User: The target is tRNA (adenine(22)-N(1))-methyltransferase: MKLSHRLETIASFVRRGSIIADIGTDHGYIPIYLVKEGISPRALAMDVRKGPLERAKRHVHEYGLEDRICLRQSDGLHKLEAGEADTIVIAGMGGELMVRILEEGRHVFESTERLILSPQSEPGNVRRFLETNGFCILRETMVRDEGKYYTVIEAGHGMMKYSRDCFYEYGRCLIEEKNGVFAGYLEKEKKTVEELIEKLSQNHSESARRRLMELKERQKIIKEAQDEMQGTD

The starting nanobody, numbered sequentially, is: EVQLVESGGGVVQPGGSLRLSCAASGFTDSSGRMYWYRQAAGIERELIATINSRGVPIYVDSVKGRFTISRDNSENTMYLQMNSLRAEDTGLYYCARHLDPYSRDLYWGQGTLVTVSS

Predicted starting complex, target first:
């Protein structure tokens, strides 16, 4: 089995010895890889839908890992019990859904050592959720896979508080390490926002005006991130 | 200089009990998760139990109900109470943990031998 670059990157954040719960598992690729490679002794592959779980079950069987990988139907974290996993992996969904899943999963927070999160949208909301709920971000990366950019966030228990909005929106770790993939992503974001502002500035409707204000605020945050990346450190 | 020192191993009859200890020193993160692994002859090390800084344990099925993991954070020590020991519990028992919050791999002790024989 060969993982995509995105999935391989997510799996690389898992610490040896971790027992993981993969929320919204897709074919069970991450749990299978981690158990097969000896990184995780056991894993749970969880999804709300039966289709993805049946595909994951078939793949687990093909690798002979039925005794170490548990398939479980669950709406997010609802059916995960405290003490069953120490690492929670959530990928392949937007940030608002991810925050809801985490909010409804507080019962497992005490037994959770790490969150490995790859939100497809609104990563700022995810980072603010972590801050207000006793988590701190330990590491981040960004990967480009088939032309799309994906962020991966690793969090553990702790306190964090960022001084600028760009750190929440774009990731303090990515900015401070001057991550090369992130630099390309930020430049693409800048150009996209500039193009949208140009198009909307010719439209005088109320909705266009409100959207334009949002884009200009985004433009300011992008400039903050670029300024921080060009610091002396 | 980090160290993990296991103790408490020995020879015991089936059905007997042993209590293992793991003393940790030199680690910068006193709140890290700790692990017990065991290794039978000719087999790879296998996780049997782990405990986080808050004392929340996770066990593998083969030891649930028979083994109890605990820790004393003030003494930086982890314990494994092993009851109802079986022949298949024979092996070298290792304590493990990560060096710091950013480490991916485990740092290992030297192990303590447990022999369950009739």
């Amino acid at each position: 089995m060969k993982l995509s670059h995105r999935l391989e990157t997510i799996a690389s954040f898992v610490r040896r010895g971790s027992i993981i719960a993969d929320i919204g598992t897709d074919h069970g690729y991450i749990p299978i890889y981690l158990v097969k490679e000896g990184i995780s002794p056991r894993a749970l592959a969880m999804d709300v839908r039966k289709g993805p779980l049946e595909r994951a079950k078939r793949h687990v069987h093909e690798y002979g890992l039925e005794d170490r990988i548990c398939l479980r139907q669950s709406d997010g974290l609802h059916k995960l019990e405290a003490g069953e996993a120490d690492t929670i992996v959530i990928a392949g969904m937007g940030g608002e859904l991810m925050v809801r899943i985490l909010e409804e999963g507080r019962h497992v927070f005490e037994s959770t050592e790490r969150l490995i999160l790859s939100p497809q949208s609104e990563p700022g909301n995810v980072r603010r959720f972590l801050e207000t709920n006793g988590f701190c971000i330990l590491r981040e990366t960004m990967v480009r896979d088939e032309g799309k950019y994906y962020t991966v966030i690793e969090a553990g228990h702790g306190m964090m508080k960022y001084s600028r909005d760009c750190f929440y929106e774009y990731g303090r770790c990515l900015i401070e390490e001057k991550n090369g993939v992130f630099a390309g992503y930020l430049e693409k974001e800048k150009k996209t926002v500039e193009e949208l502002i140009e198009k909307l500035s010719q439209n005088h409707s109320e909705s266009a005006r409100r959207r334009l204000m949002e884009l200009k605020e985004r433009q300011k945050i992008i400039k903050e991130a670029q300024d921080e990346m060009q610091g002396t450190d | 200089e980090v160290q993990l020192v296991e103790s408490g191993g020995g020879v015991v009859q089936p059905g007997g009990s042993l209590r293992l200890s793991c003393a940790a020193s030199g680690f910068t993160d006193s709140s890290g998760r700790m692990y017990w692994y065991r290794q039978a002859a000719g087999i790879e090390r296998e996780l049997i139990a782990t405990i986080n800084s808050r004392g929340v344990p996770i066990y593998v099925d083969s030891v649930k109900g028979r083994f109890t993991i605990s820790r004393d954070n003030s003494e930086n020590t982890m314990y494994l109470q092993m009851n109802s020991l079986r022949a298949e519990d024979t092996g070298l028992y290792y304590c493990a943990r990560h060096l710091d919050p950013y480490s991916r791999d485990l740092y290992w002790g030297q192990g303590t031998l447990v022999t369950v024989s009739s």

Expert: Every structure and binding outcome here is predicted, not measured.

User: Suppose the binder carries D29F, at a CDR1 position with no stable target contact. Is it predicted to bind more poorly?

Expert: Yes, more poorly. F29 finds no partner either, while the binder's R54 loses target H157 and its D100 loses a backbone hydrogen bond to target R15. The effect may be indirect, through loop shape. The start remains the working design.

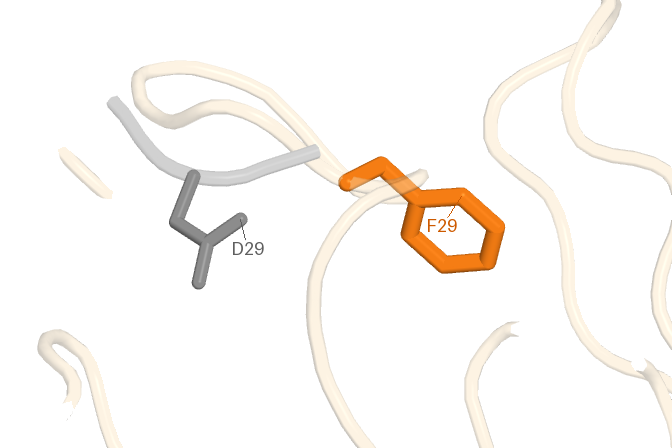
D29F, with the old binder laid onto the new pose and no target residue near enough to draw; close-ups show old side chains gray, new ones orange and target residues blue. Each close-up shows one of several predicted models, with close polar atoms joined by dashes; a bond that most other predictions lack is treated as absent in the text.

User: In CDR2, V56 rests against target E110 and S111; in CDR3, H98 contacts target R15 and the R16 backbone. Does a design with V56K and H98Y retain, exceed or fall short of the working design's binding?

Expert: It is predicted to fall short. Y98 keeps the histidine's contacts, but K56 only grazes target A82 and G83, and the binder's R54 trades target H157 for a salt bridge to E110. Losing valine's compact packing may be the cost, though neither substitution is tested alone.

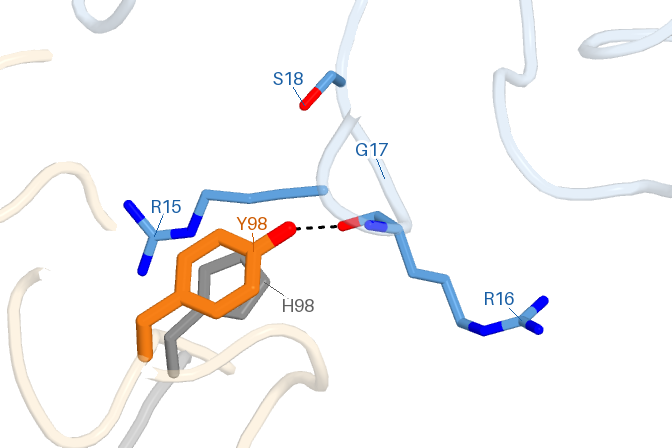
H98Y beside target R15, R16, G17 and S18.

User: The backbone of Y59 in CDR2 hydrogen-bonds to target R42. Should Y59I be considered a downgrade?

Expert: No, a predicted upgrade, and it joins the working design. I59 has no lasting target contact, while the binder's R33 gains packing against target E113. These contacts do not readily explain the gain.

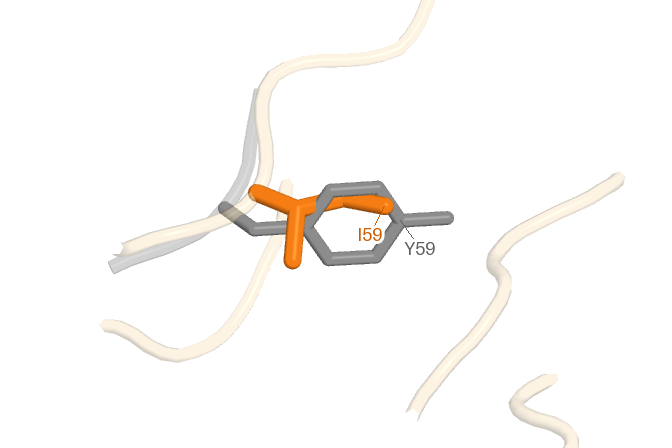
Y59I, with no target residue near enough to draw.

User: In CDR3, R104 lies against target F13 and R15, salt-bridges E154 and pairs backbones with R16, while D105 salt-bridges that same R16. Would R104S with D105N make a poorer binder?

Expert: Yes, a poorer one in the prediction. S104 keeps only the backbone bond, and N105 scarcely reaches target R16. Both salt bridges vanish, a plausible cause, but this design cannot separate their contributions.

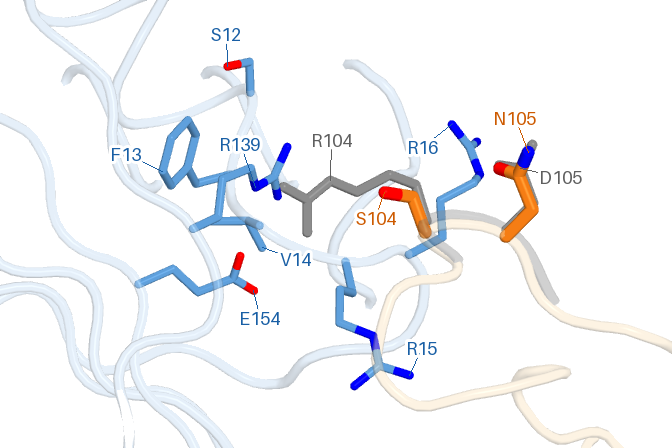
R104S and D105N with target S12 through R16, R139 and E154.

User: The backbone of S103 in CDR3 hydrogen-bonds to target R15. Does S103W match, beat or trail the working design?

Expert: It trails by a wide margin in predicted binding. W103 only brushes target R15, and packing is lost between binder R104 and target R15, and between binder I58 and target D86. The bulky indole probably unsettles the loop.

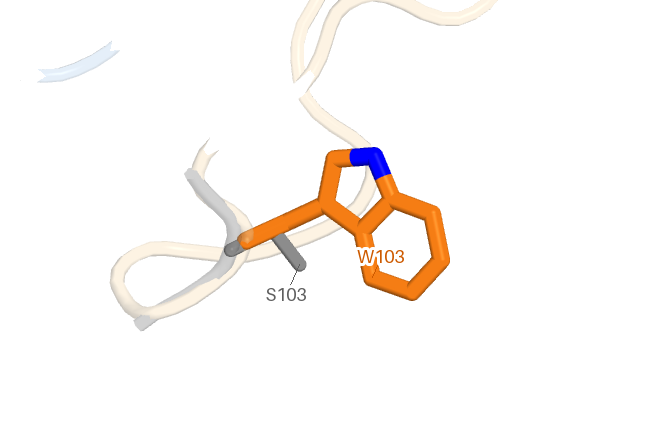
S103W, with no target residue near enough to draw.

User: R33 in CDR1 contacts target S18 and E113 and salt-bridges D86; N52 in CDR2 hydrogen-bonds to the target's E110 backbone. Is R33Q with N52L a downgrade?

Expert: No, a computed upgrade, and both substitutions carry forward. Q33 hydrogen-bonds to target R15 and D86, L52 settles against target D86, S111 and E113, and the binder's S53 gains hydrogen bonds to E113, although its R54 and I58 lose some packing. Leucine may cover this patch better, and neutral glutamine may suit the positive R15 better than arginine does. The credit belongs to the pair.

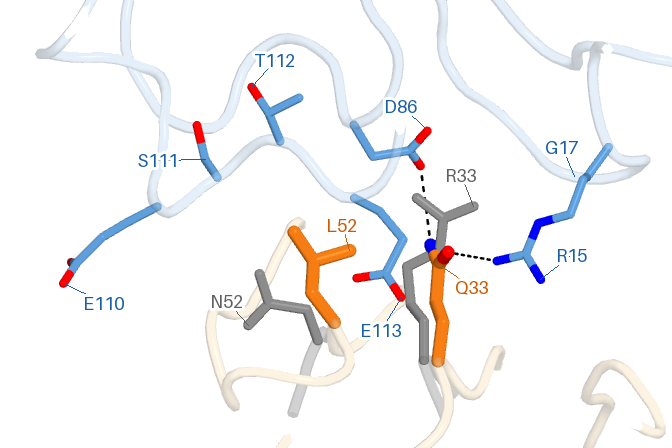
R33Q and N52L with target R15, G17, D86 and E110 through E113.

User: Suppose L52I replaces that leucine lying against target D86, S111 and E113. Would the binder be poorer?

Expert: Yes, it is predicted to be far poorer. It cannot be placed reliably on the target, so there are no contacts to interpret. Isoleucine branches closer to the backbone and may fit badly here.

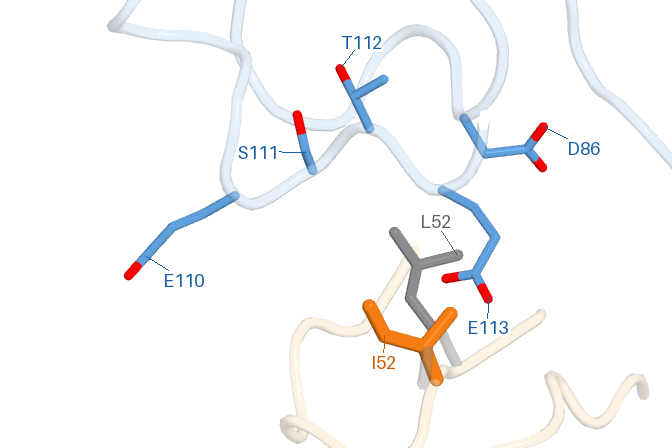
L52I laid onto the earlier design's pose, with target D86 and E110 through E113.

User: Now combine L52I, at that same patch, with L106Y, where CDR3's leucine touches target R16. Does this retain, exceed or fall short of the working design's binding?

Expert: It falls short in the prediction, though less severely than L52I alone. I52 touches target S111 and E113 but misses D86. Y106 lies against target R16 and G17 and hydrogen-bonds to their backbone, which may partly compensate. Neither substitution is kept.

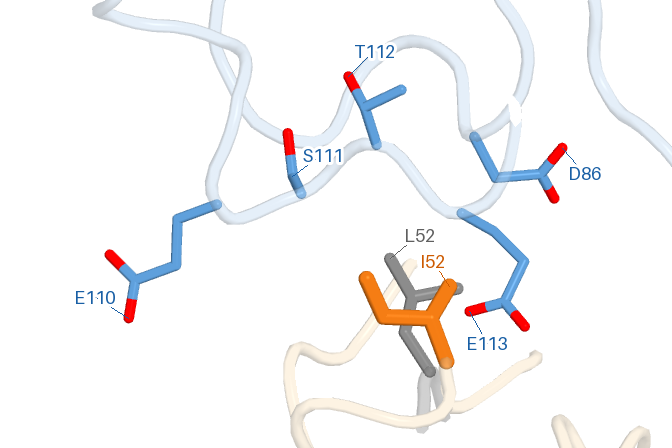
L52I with target D86 and E110 through E113.

User: I59 has no stable target contact, and Y102 in CDR3 leans on target L138. Should I59Y with Y102L count as a downgrade?

Expert: No, a predicted upgrade, and this becomes the working design. Y59 recovers its backbone bond to target R42. L102 nestles against target L138 and R139, with its backbone hydrogen-bonding to R139, and the binder's R54 gains a salt bridge to target E110. The smaller leucine may let the loop approach more closely. Since I59Y undoes an earlier gain, Y102L seems the likelier contributor, but it is not isolated.

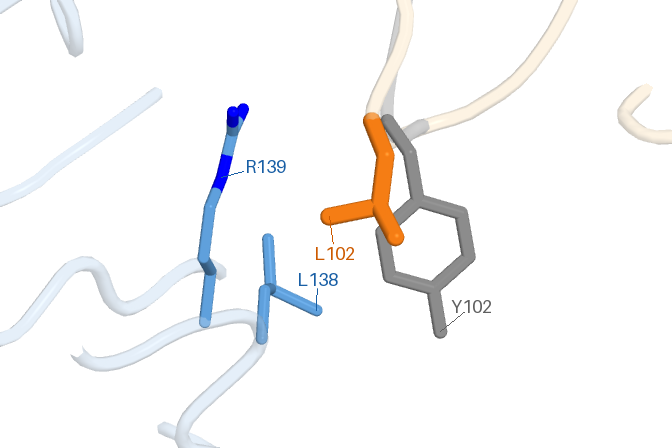
Y102L with target L138 and R139.

User: R54 in CDR2 touches target H157 and salt-bridges E110; R104 now hydrogen-bonds to the target backbone at V14 and R16. With R54K and R104S present, would binding be poorer?

Expert: No, it is expected to be about as good, and the working design stays. K54 keeps target H157, and S104 keeps the backbone pairing with target R16. The lost bonds appear dispensable, which points toward D105N in the earlier loss with R104S.

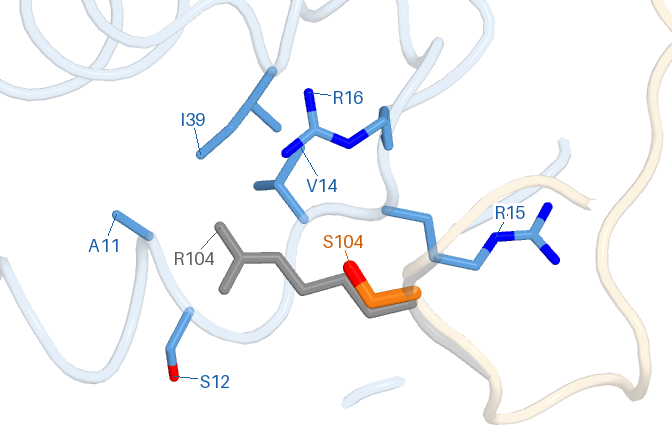
R104S with target A11, S12, V14, R15, R16 and I39.

User: Does R104P, replacing the same arginine bonded to target V14 and R16, keep, raise or lower binding?

Expert: Predicted binding is roughly kept, and the substitution is not adopted. P104 loses target V14 but preserves the backbone bond to R16. Proline's carbonyl can still accept a hydrogen bond, so the main chain seems to be what counts here.

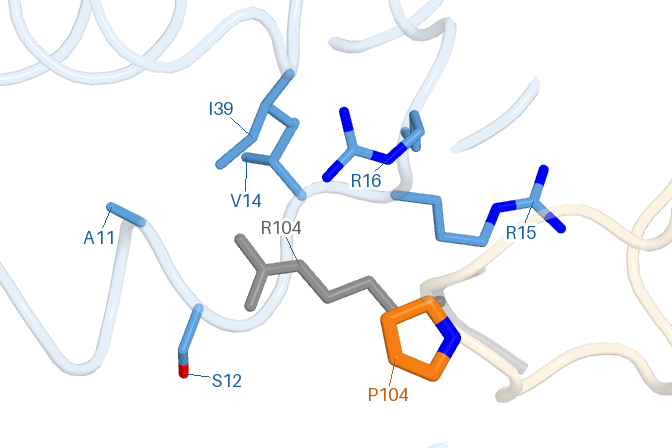
R104P with target A11, S12, V14, R15, R16 and I39.

User: The backbone of P101 in CDR3 hydrogen-bonds to target R114. Is P101W a step down?

Expert: Yes, a large predicted step down, with no trustworthy bound arrangement to inspect. Proline's rigid ring may hold the loop in shape, or tryptophan may simply be too large.

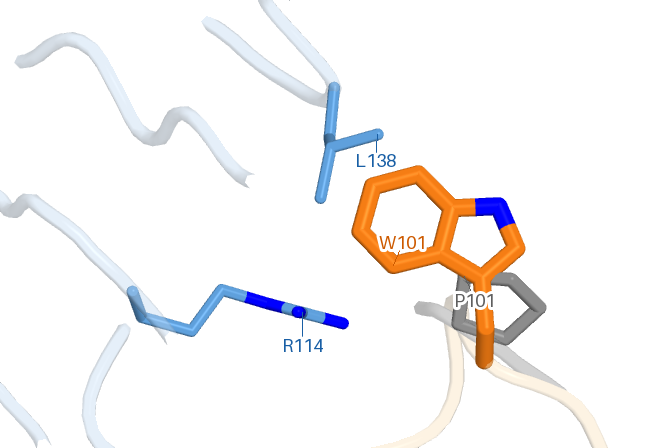
P101W laid onto the earlier design's pose, with target R114 and L138.

User: L52 covers target D86, S111 and E113, while S103 now only skims target R15. Suppose L52S and S103Q are present. Is the binder poorer?

Expert: Yes, poorer as modelled. S52 keeps only target E113, and Q103 still hardly meets R15. The binder's I58 regains target I19 and A85, apparently not enough to make up for leucine's lost surface, though S103Q may also contribute.

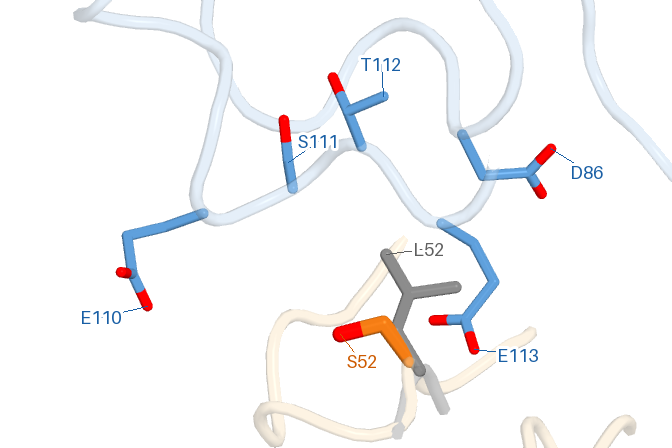
L52S with target D86 and E110 through E113.

User: T50 in CDR2 makes only glancing contact with target D86. Does T50V equal, surpass or fall below the working design?

Expert: Its computed binding falls far below. V50 has no persistent target contact, binder Q33 loses its hydrogen bond to target D86, and binder R54 loses its salt bridge to target E110. Valine is nearly threonine's shape, so the missing hydroxyl may help organize the polar network around D86.

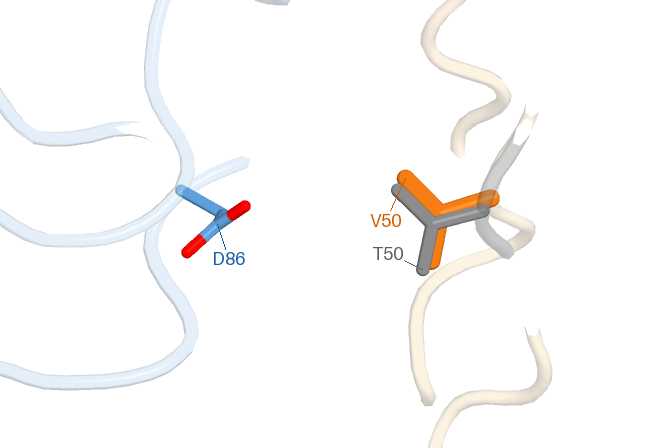
T50V with target D86.

User: D105 salt-bridges target R16. Should D105Q be regarded as a downgrade?

Expert: Yes, a predicted downgrade. Q105 hydrogen-bonds to R16 without pairing charges. Other contacts shift too, with binder Q33, R54 and Y59 losing bonds to target R15, E110 and R42, respectively. Together with D105N, this suggests the negative charge matters.

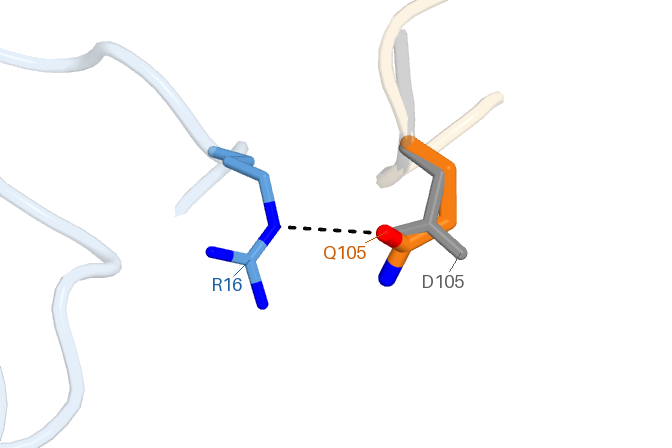
D105Q with target R16.

User: Q33 hydrogen-bonds to target R15 and D86 and touches E113; V56 sits against target E110 and S111. Would Q33Y with V56F weaken the binder?

Expert: Yes, it is predicted to be weaker. Y33 lies against target R15 and E113 without glutamine's hydrogen bonds, while F56 extends to target A82 and G83. Bonds form elsewhere to target R15 and R16, but others to E110 and R42 disappear. Added aromatic surface may not repay the lost polar interactions, though neither substitution can be singled out.

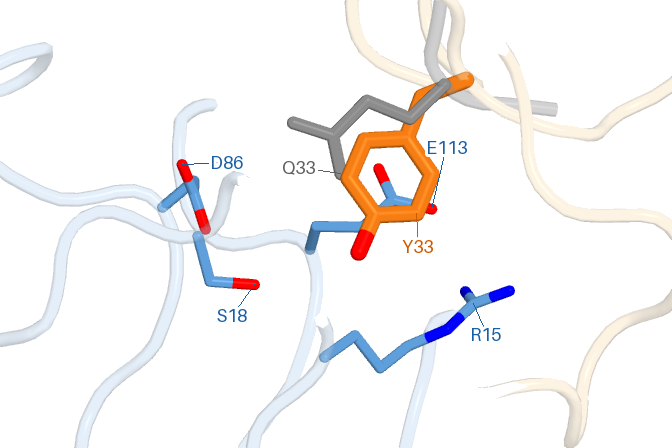
Q33Y with target R15, S18, D86 and E113.

User: R54 touches target H157 and salt-bridges E110, and D105 salt-bridges target R16. Does R54A with D105W retain, exceed or fall short of the working design's binding?

Expert: It is predicted to fall far short. A54 hardly reaches target E110, W105 merely rests against target R16, and binder Y59 loses its bond to target R42. Removing the charge pair at R16 along with the packing on H157 probably compounds the damage.

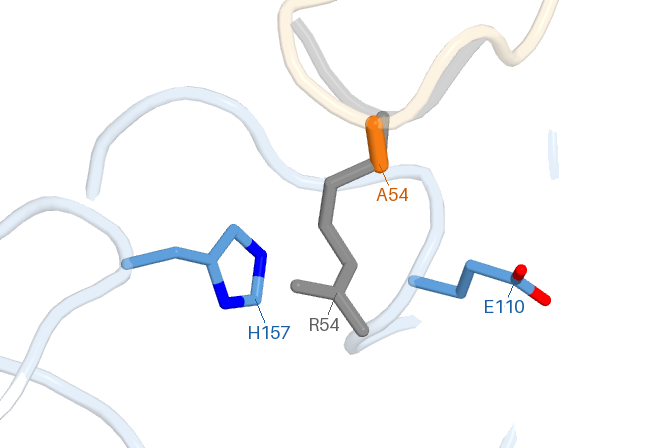
R54A with target E110 and H157.

User: Which design is best overall, and what does this target want from a binder?

Expert: The best carries R33Q, N52L and Y102L, with Y59 restored, and is predicted to bind far better than the start, with a confidently modelled interface: EVQLVESGGGVVQPGGSLRLSCAASGFTDSSGQMYWYRQAAGIERELIATILSRGVPIYVDSVKGRFTISRDNSENTMYLQMNSLRAEDTGLYYCARHLDPLSRDLYWGQGTLVTVSS

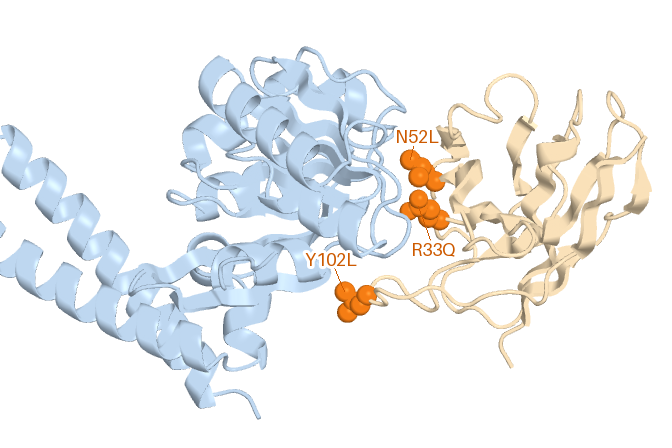
The final complex, with the target pale blue, the binder pale orange and side chains that differ from the start as orange spheres.

Around target D86, S111 and E113, the predictions favor leucine at binder position 52, a neutral hydrogen-bonding glutamine at 33 and threonine's hydroxyl at 50. Nearby, they favor compact valine at 56 and a long basic residue at 54 that reaches target H157.

In CDR3, they favor a negative charge at 105 facing target R16, proline at 101, leucine at 102 against target L138 and R139, and a small serine at 103. Binder position 104 appears tolerant as long as its backbone pairs with target R16.

They argue against isoleucine or serine at 52, valine at 50, an uncharged residue at 105, tryptophan at 101 or 103, and phenylalanine at 29, even though that position makes no stable contact with the target.